# A nanobody against a fungal CENP-V/GFA domain

## The starting design and its target

The starting design was a nanobody of 117 residues, and it had no well-defined way of sitting on its target, a CENP-V/GFA domain-containing protein from Agaricomycetes.

Target sequence: MTIKPITGHCLCGKVSYTIDAEHRGAGICHCEPCRRGSGAVYSLVIVVPRNSVTITGPSKEYLTDADSGKPAHRIFCPNCGSQIANNPDSDTSVTFIKAGTLDAEIRNTLKPEFEVYTDFRLPYINATYGEQYKRGKN

Starting nanobody: QVQLQESGGGLVQPGGSLRLSCAASGSISGANLVGWYRQAPGKQREPVAISVVGGRLMYAEPVKGRFTISRDNAQNKVYLQMNSLKPEDTAVYYCWLKLFGTSKESWGQGTQVTVSS

A model of the two together, with the target as the first chain:
Amino acid sequence: MTIKPITGHCLCGKVSYTIDAEHRGAGICHCEPCRRGSGAVYSLVIVVPRNSVTITGPSKEYLTDADSGKPAHRIFCPNCGSQIANNPDSDTSVTFIKAGTLDAEIRNTLKPEFEVYTDFRLPYINATYGEQYKRGKN
Amino acid sequence: QVQLQESGGGLVQPGGSLRLSCAASGSISGANLVGWYRQAPGKQREPVAISVVGGRLMYAEPVKGRFTISRDNAQNKVYLQMNSLKPEDTAVYYCWLKLFGTSKESWGQGTQVTVSS
């Protein structure tokens, strides 16, 4: 097992992060805030312990309402717009890292293990991955 | 691209000590990660010690308690103090870093450490 932290950065490089734990899996969210926030037709993330993440640089956060009834803190680079992470208040023990910002060595090897909000999956997205949840887990 | 130059390798008897130094051509205060890898003959290059931005230090299990990584951001130098050396520590040791905002790694050319009677 390597001691090398997981790393990633925004498009312009002004915001970077390290994660000093193994990630707990990858998943896909089809909810509207994830689509709007990322500008993509779904959001693929890895799940990591909140306390393993160090974000460095001039990041900002945007607070969104979530279907859980508790807000989510969406971390982004204000210079280039890249969405970095989502810190949900519904589970303060985890952070969801936007997989597109990961360095290639980890990003390219991910195997998504679950999808959430599959009721909102767009009809032209045909592949499915792992466990399927019509709404959030629970 | 930051250029890295190692020094301080050599031949040492089991139980001895060496201190490796790495001089960087640019600031290392902007590095997400700085550290040392090693490659023994016929083996893959492996991380040995990594200093994470924010002060966390990570060590491979075989070297814990024997090796200490440190850095001098003002002088752009990274050090590896190696104590209680064993024949199994024989390898080429590489200085390594990853700067903020890039996935690219910078490597030194390596310095040989040989632990033998």

Every structure here, like every gain, loss or tie, was a computational estimate and not a measurement. Residues are numbered sequentially along each chain, without an antibody numbering scheme. All edits were to the binder, and each candidate was built on and compared with the best design so far, the baseline.

## The binder's three loops

We began with R56Q in CDR2, together with K98R and T102L in CDR3, and this candidate scored below the baseline. It removed one positive charge, reshaped another and swapped a hydroxyl-bearing side chain for a hydrophobic one. Neither design had a reliable pose, so no contact could account for the result.

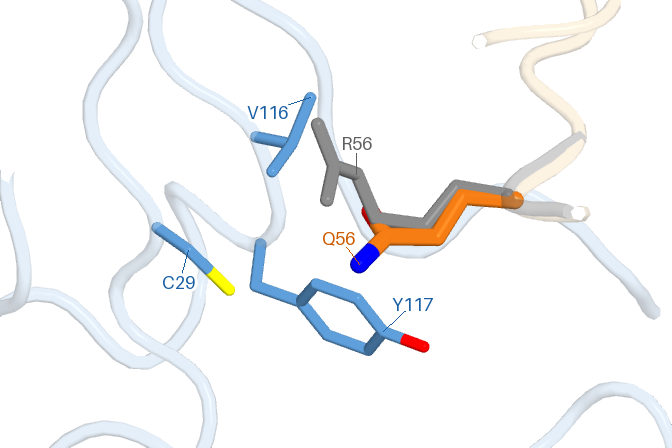
R56Q near target Cys29, Val116 and Tyr117, with the old binder laid onto the new pose; in all close-ups the old side chain is gray, the new one orange and the target's residues blue. Only one of the repeated predictions is pictured each time, with dashes for its possible hydrogen bonds; the text goes by what most predictions agree on, which may be fewer bonds.

Next came S103G in CDR3, which was inferior by the score. Glycine gave up a hydroxyl and allowed more backbone freedom, but the placement remained too uncertain to say which mattered.

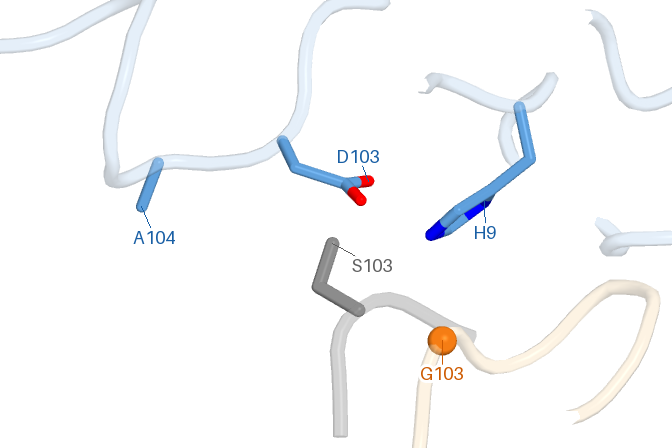
S103G with target His9, Asp103 and Ala104.

Combining N32T and L33T in CDR1 with F100Y in CDR3 made the nanobody less likely to bind, by the model. Each edit introduced a hydroxyl. With no settled pose, their effects could not be separated.

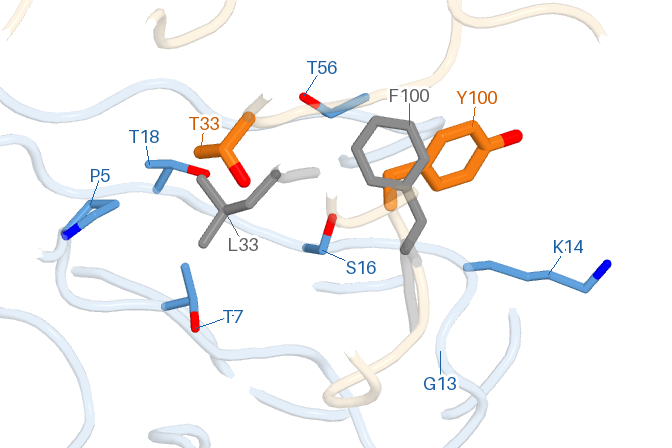
F100Y and L33T with target Pro5, Thr7, Gly13, Lys14, Ser16, Thr18 and Thr56.

L33Q, tried alone, also scored below the baseline. The pose was still unresolved, although two polar replacements had now appeared in poorer candidates, suggesting that binder position 33 preferred a hydrophobic side chain.

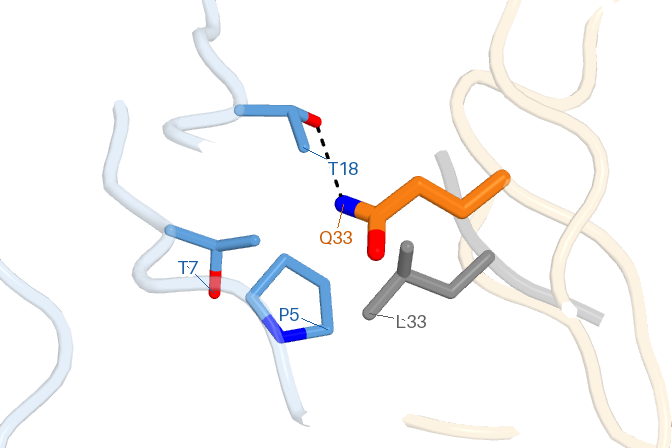
L33Q with target Pro5, Thr7 and Thr18.

With I50V in CDR2, the modelled interaction got weaker. Valine kept the branching and hydrophobicity of isoleucine with one carbon fewer. Perhaps that reach mattered, but there were no dependable contacts to check.

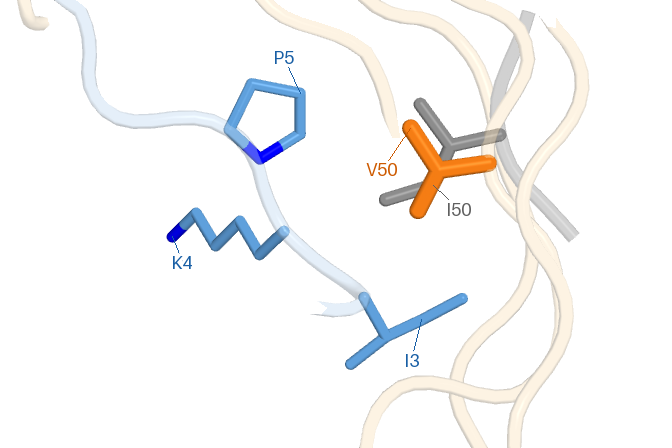
I50V with target Ile3, Lys4 and Pro5.

Back in CDR3, S103R proved inferior by the score. A long, charged side chain had fared no better than serine, just as glycine had not, and again the docking was too uncertain to explain it. The starting design remained the baseline.

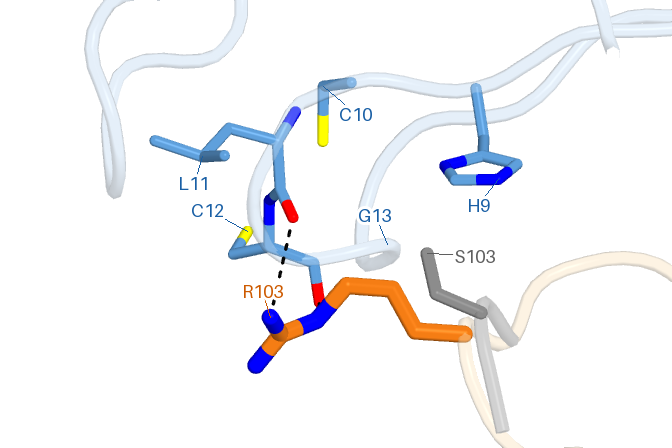
S103R near target His9, Cys10, Leu11, Cys12 and Gly13, with the old binder laid onto the new pose.

## CDR2 and its surroundings

We then came to V53P in CDR2, and the modelled interface improved. For the first time the nanobody took a definite position, with its Pro53 brushing the target's strand residues Thr18, Thr54 and Thr56. Such light contact seemed too little to explain the gain. Proline restricts the backbone, so it may have held the loop in a shape that suited this surface. This candidate became the baseline.

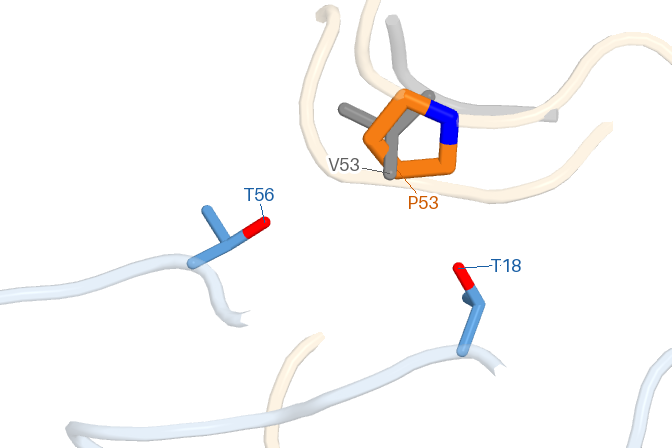
V53P with target Thr18 and Thr56.

The following candidate combined the reversal P53V with M58F and S103G, and it scored far below the baseline. Binder Met58 had rested against target Ile3 and Asp20, while binder Ser103 had hydrogen-bonded to target Asp103. Now the defined pose was gone. Losing the proline was a plausible cause, but the rigid phenyl ring or the missing hydroxyl could also have contributed.

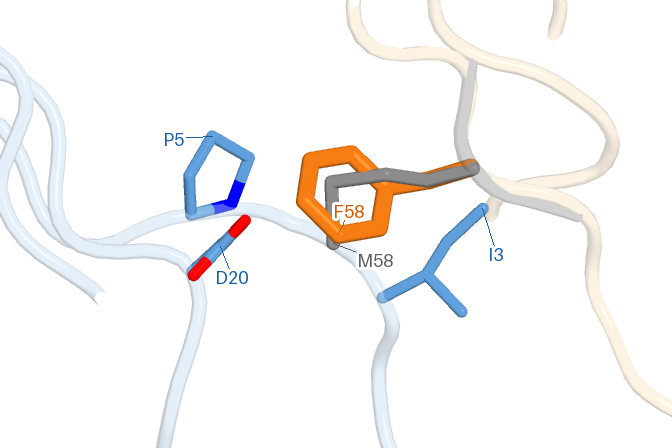
M58F with target Ile3, Pro5 and Asp20, the variant laid onto the earlier design's pose.

Y59V left the score essentially unchanged. Tyrosine and valine both only grazed target Ile3, so the aromatic ring apparently added little at this edge of the interface. The baseline kept its tyrosine.

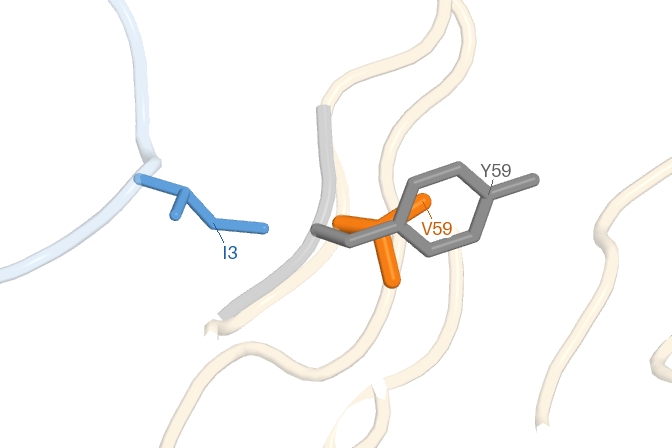
Y59V with target Ile3.

## CDR3, CDR2 and the target's N-terminal region

F100A in CDR3 made the design more likely to bind, by the model. The phenylalanine had lain against target Lys14, Ser16 and Thr56, whereas alanine only skimmed Ser16.

The contacts shifted elsewhere too. Binder Ala31 now met target Thr56, binder Leu33 met target Thr7, and binder Val52 reached target Pro5. In exchange, binder Ile50 left target Lys4, and two hydrogen bonds disappeared: from the binder's Gly101 backbone to target Ser16, and from binder Ser103 to target Asp103. One reading was that the bulky ring had kept the other loops from settling onto the target. Ala100 was carried forward.

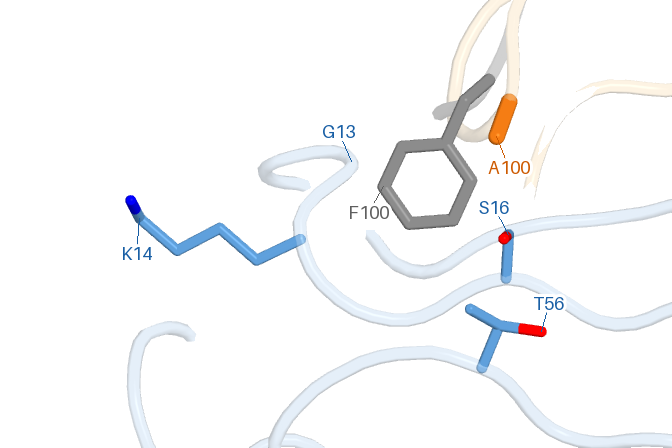
F100A with target Gly13, Lys14, Ser16 and Thr56.

With V52L in CDR2, the modelled interaction got much stronger. Valine had touched target Pro5 and Thr18; leucine kept Pro5 and exchanged Thr18 for Asp20. Binder Arg56 also came to rest against target Ser52. The longer hydrophobic side chain probably fitted better beside the proline ring and helped seat the rest of CDR2. Leu52 joined the baseline.

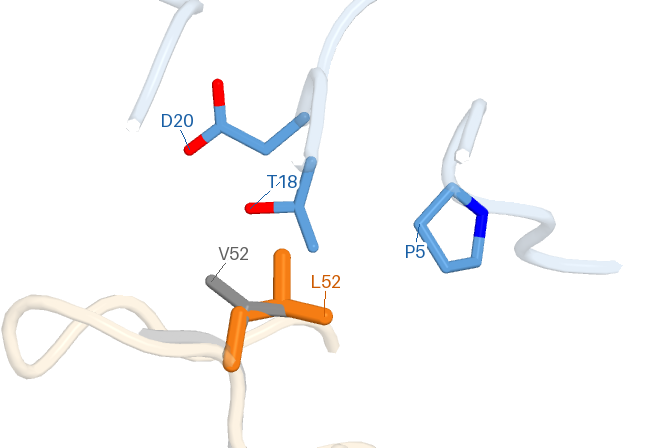
V52L with target Pro5, Thr18 and Asp20.

The next candidate carried N32D in CDR1 with G101S and K104E in CDR3, and it was superior by the score. Binder positions 32 and 104 made no lasting contact with the target before or after. Binder Ser101 retained glycine's backbone hydrogen bond to target His9 and added contact with target Gly13.

Nearby, binder Lys98 went from simply touching target Thr7 to hydrogen-bonding with it, and binder Ser103 gained hydrogen bonds to target His9 and Asp103. This richer polar network could explain the gain, though the added negative charge might also have mattered. No single edit could take the credit, and all three were kept.

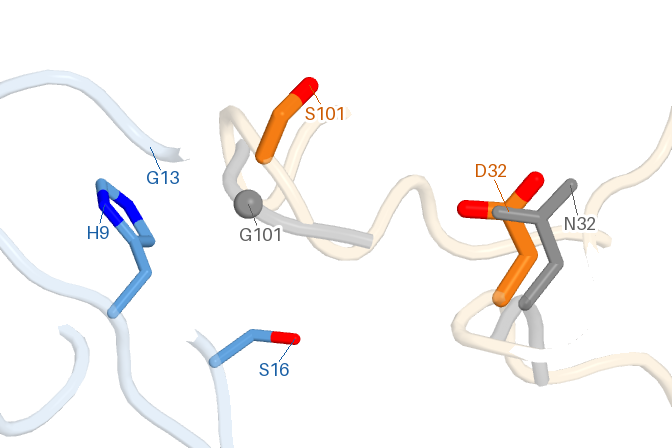
G101S and N32D with target His9, Gly13 and Ser16.

When S101I was tried alone, the modelled interface deteriorated. Isoleucine still touched target Gly13, but the backbone hydrogen bond to target His9 was lost. Glycine and serine had both allowed that bond, so the larger, branched side chain probably pushed the backbone out of position. Ser101 stayed.

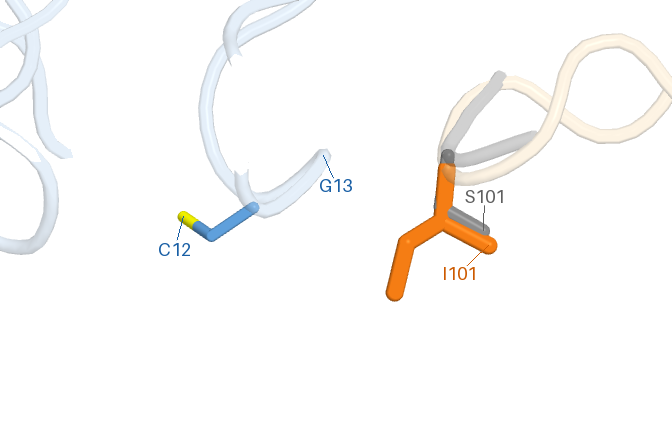
S101I with target Cys12 and Gly13.

## Both sides of the interface

G54S and M58Q in CDR2, along with A100F in CDR3, gave a candidate far inferior by the score. In the baseline, binder Gly54 had grazed target Thr54, binder Met58 had covered target Ile3, Pro5 and Asp20, and binder Ala100 had lightly touched target His9 and Ser16. The candidate could no longer be placed reliably. Restoring phenylalanine undid an earlier gain, but a polar amide on the Ile3–Pro5 patch, or a less flexible turn without glycine, may have hurt as well.

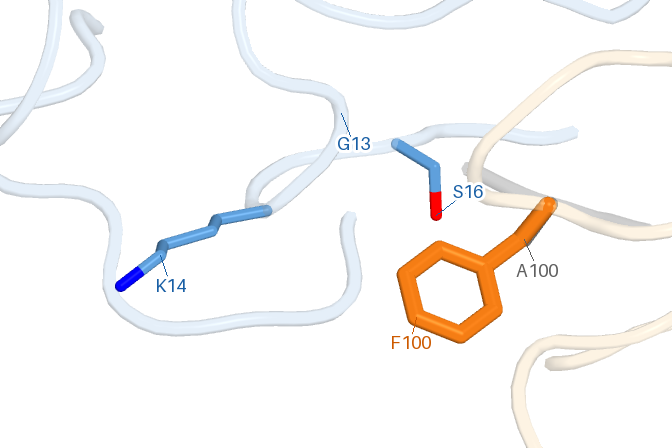
A100F with target Gly13, Lys14 and Ser16, the variant laid onto the earlier design's pose.

After Y59N, K98T and S103R, the nanobody was much less likely to bind, by the model. Binder Asn59 brushed target Ile3 just as tyrosine had. Binder Lys98, however, had supplied a hydrogen bond to target Thr7 and a salt bridge to target Asp103, and the short, neutral threonine held no stable contact. Binder Arg103 leaned on target His9 but made neither of serine's hydrogen bonds.

The disturbance spread: binder Leu33 lost target Pro5 and Thr7, and binder Ile50 lost target Pro5. The two CDR3 edits were the likelier causes, although their shares were unknown. The baseline stood.

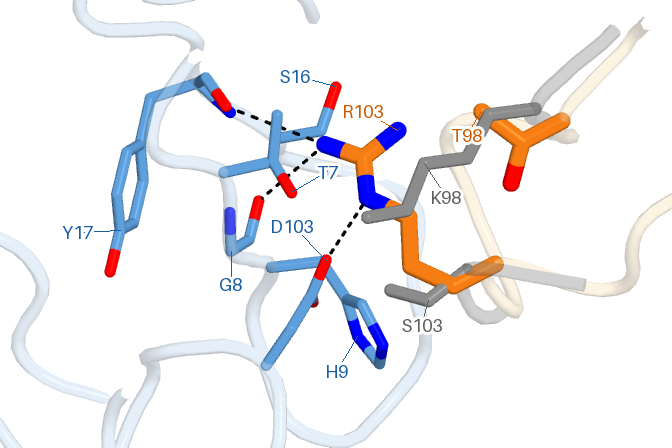
S103R and K98T with target Thr7, Gly8, His9, Ser16, Tyr17 and Asp103.

R56M, Y59I and A100Q together scored far below the baseline. Binder Arg56 had formed a salt bridge with target Asp20 and hydrogen bonds to the target's Thr54 and the backbone of its Asn51 and Ser52. Methionine offered length but neither the charge nor the hydrogen-bond donors. Binder positions 59 and 100 had made only faint contacts, though glutamine may have crowded the space that alanine left open. No trustworthy pose remained, the causes could not be separated, and the edits were dropped.

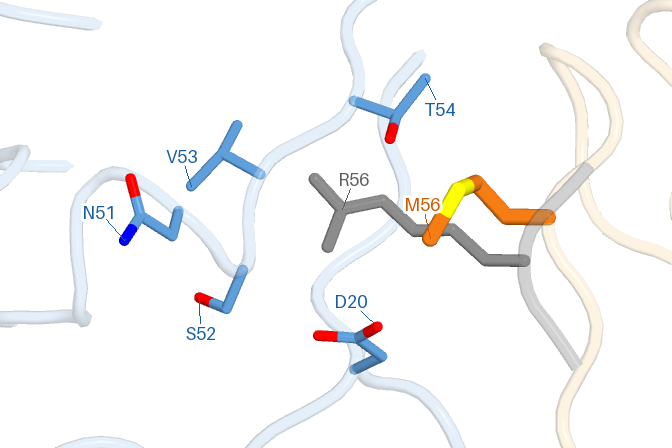
R56M with target Asp20, Asn51, Ser52, Val53 and Thr54.

## The complex as a whole

The best design carried N32D, V52L, V53P, F100A, G101S and K104E. It scored far above the start, and its predicted interface was well defined.

Final nanobody: QVQLQESGGGLVQPGGSLRLSCAASGSISGADLVGWYRQAPGKQREPVAISLPGGRLMYAEPVKGRFTISRDNAQNKVYLQMNSLKPEDTAVYYCWLKLASTSEESWGQGTQVTVSS

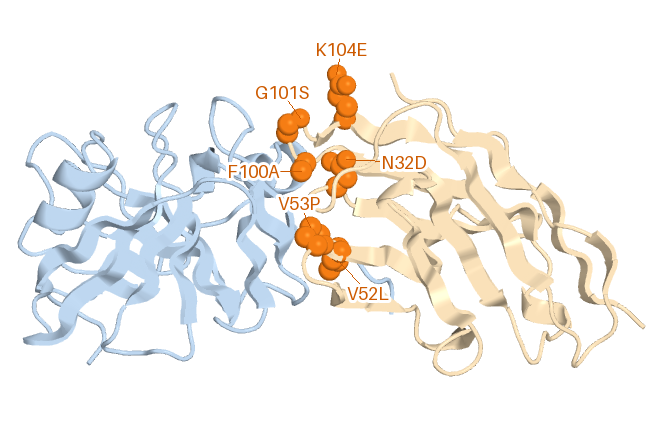
The whole final complex, with the target pale blue, the binder pale orange and side chains that differ from the start as orange spheres.

So what did this target want? The predictions favored hydrophobic cover over its Ile3 and Pro5, shared among binder Leu33, Ile50, Leu52 and Met58, with framework Pro47 against target Thr2 and Ile3. Leucine suited binder position 52 much better than valine, and proline at 53 seemed to steady CDR2 beside target Thr18.

Around that patch, the predictions favored two long, positive side chains: binder Arg56 for target Asp20, and binder Lys98 for target Asp103 and Thr7. Replacements for these were only tried alongside other edits, so their case rested largely on contacts. CDR3 otherwise did best with small residues: alanine at 100, serine at 101 with its backbone bonded to target His9, and serine at 103 bonded to target His9 and Asp103.

The modelled results argued against bulk at binder positions 100, 101 and 103, glycine at 103, a polar residue at 33 and a shorter one at 50. They also cautioned against removing the positive charges at 56 and 98.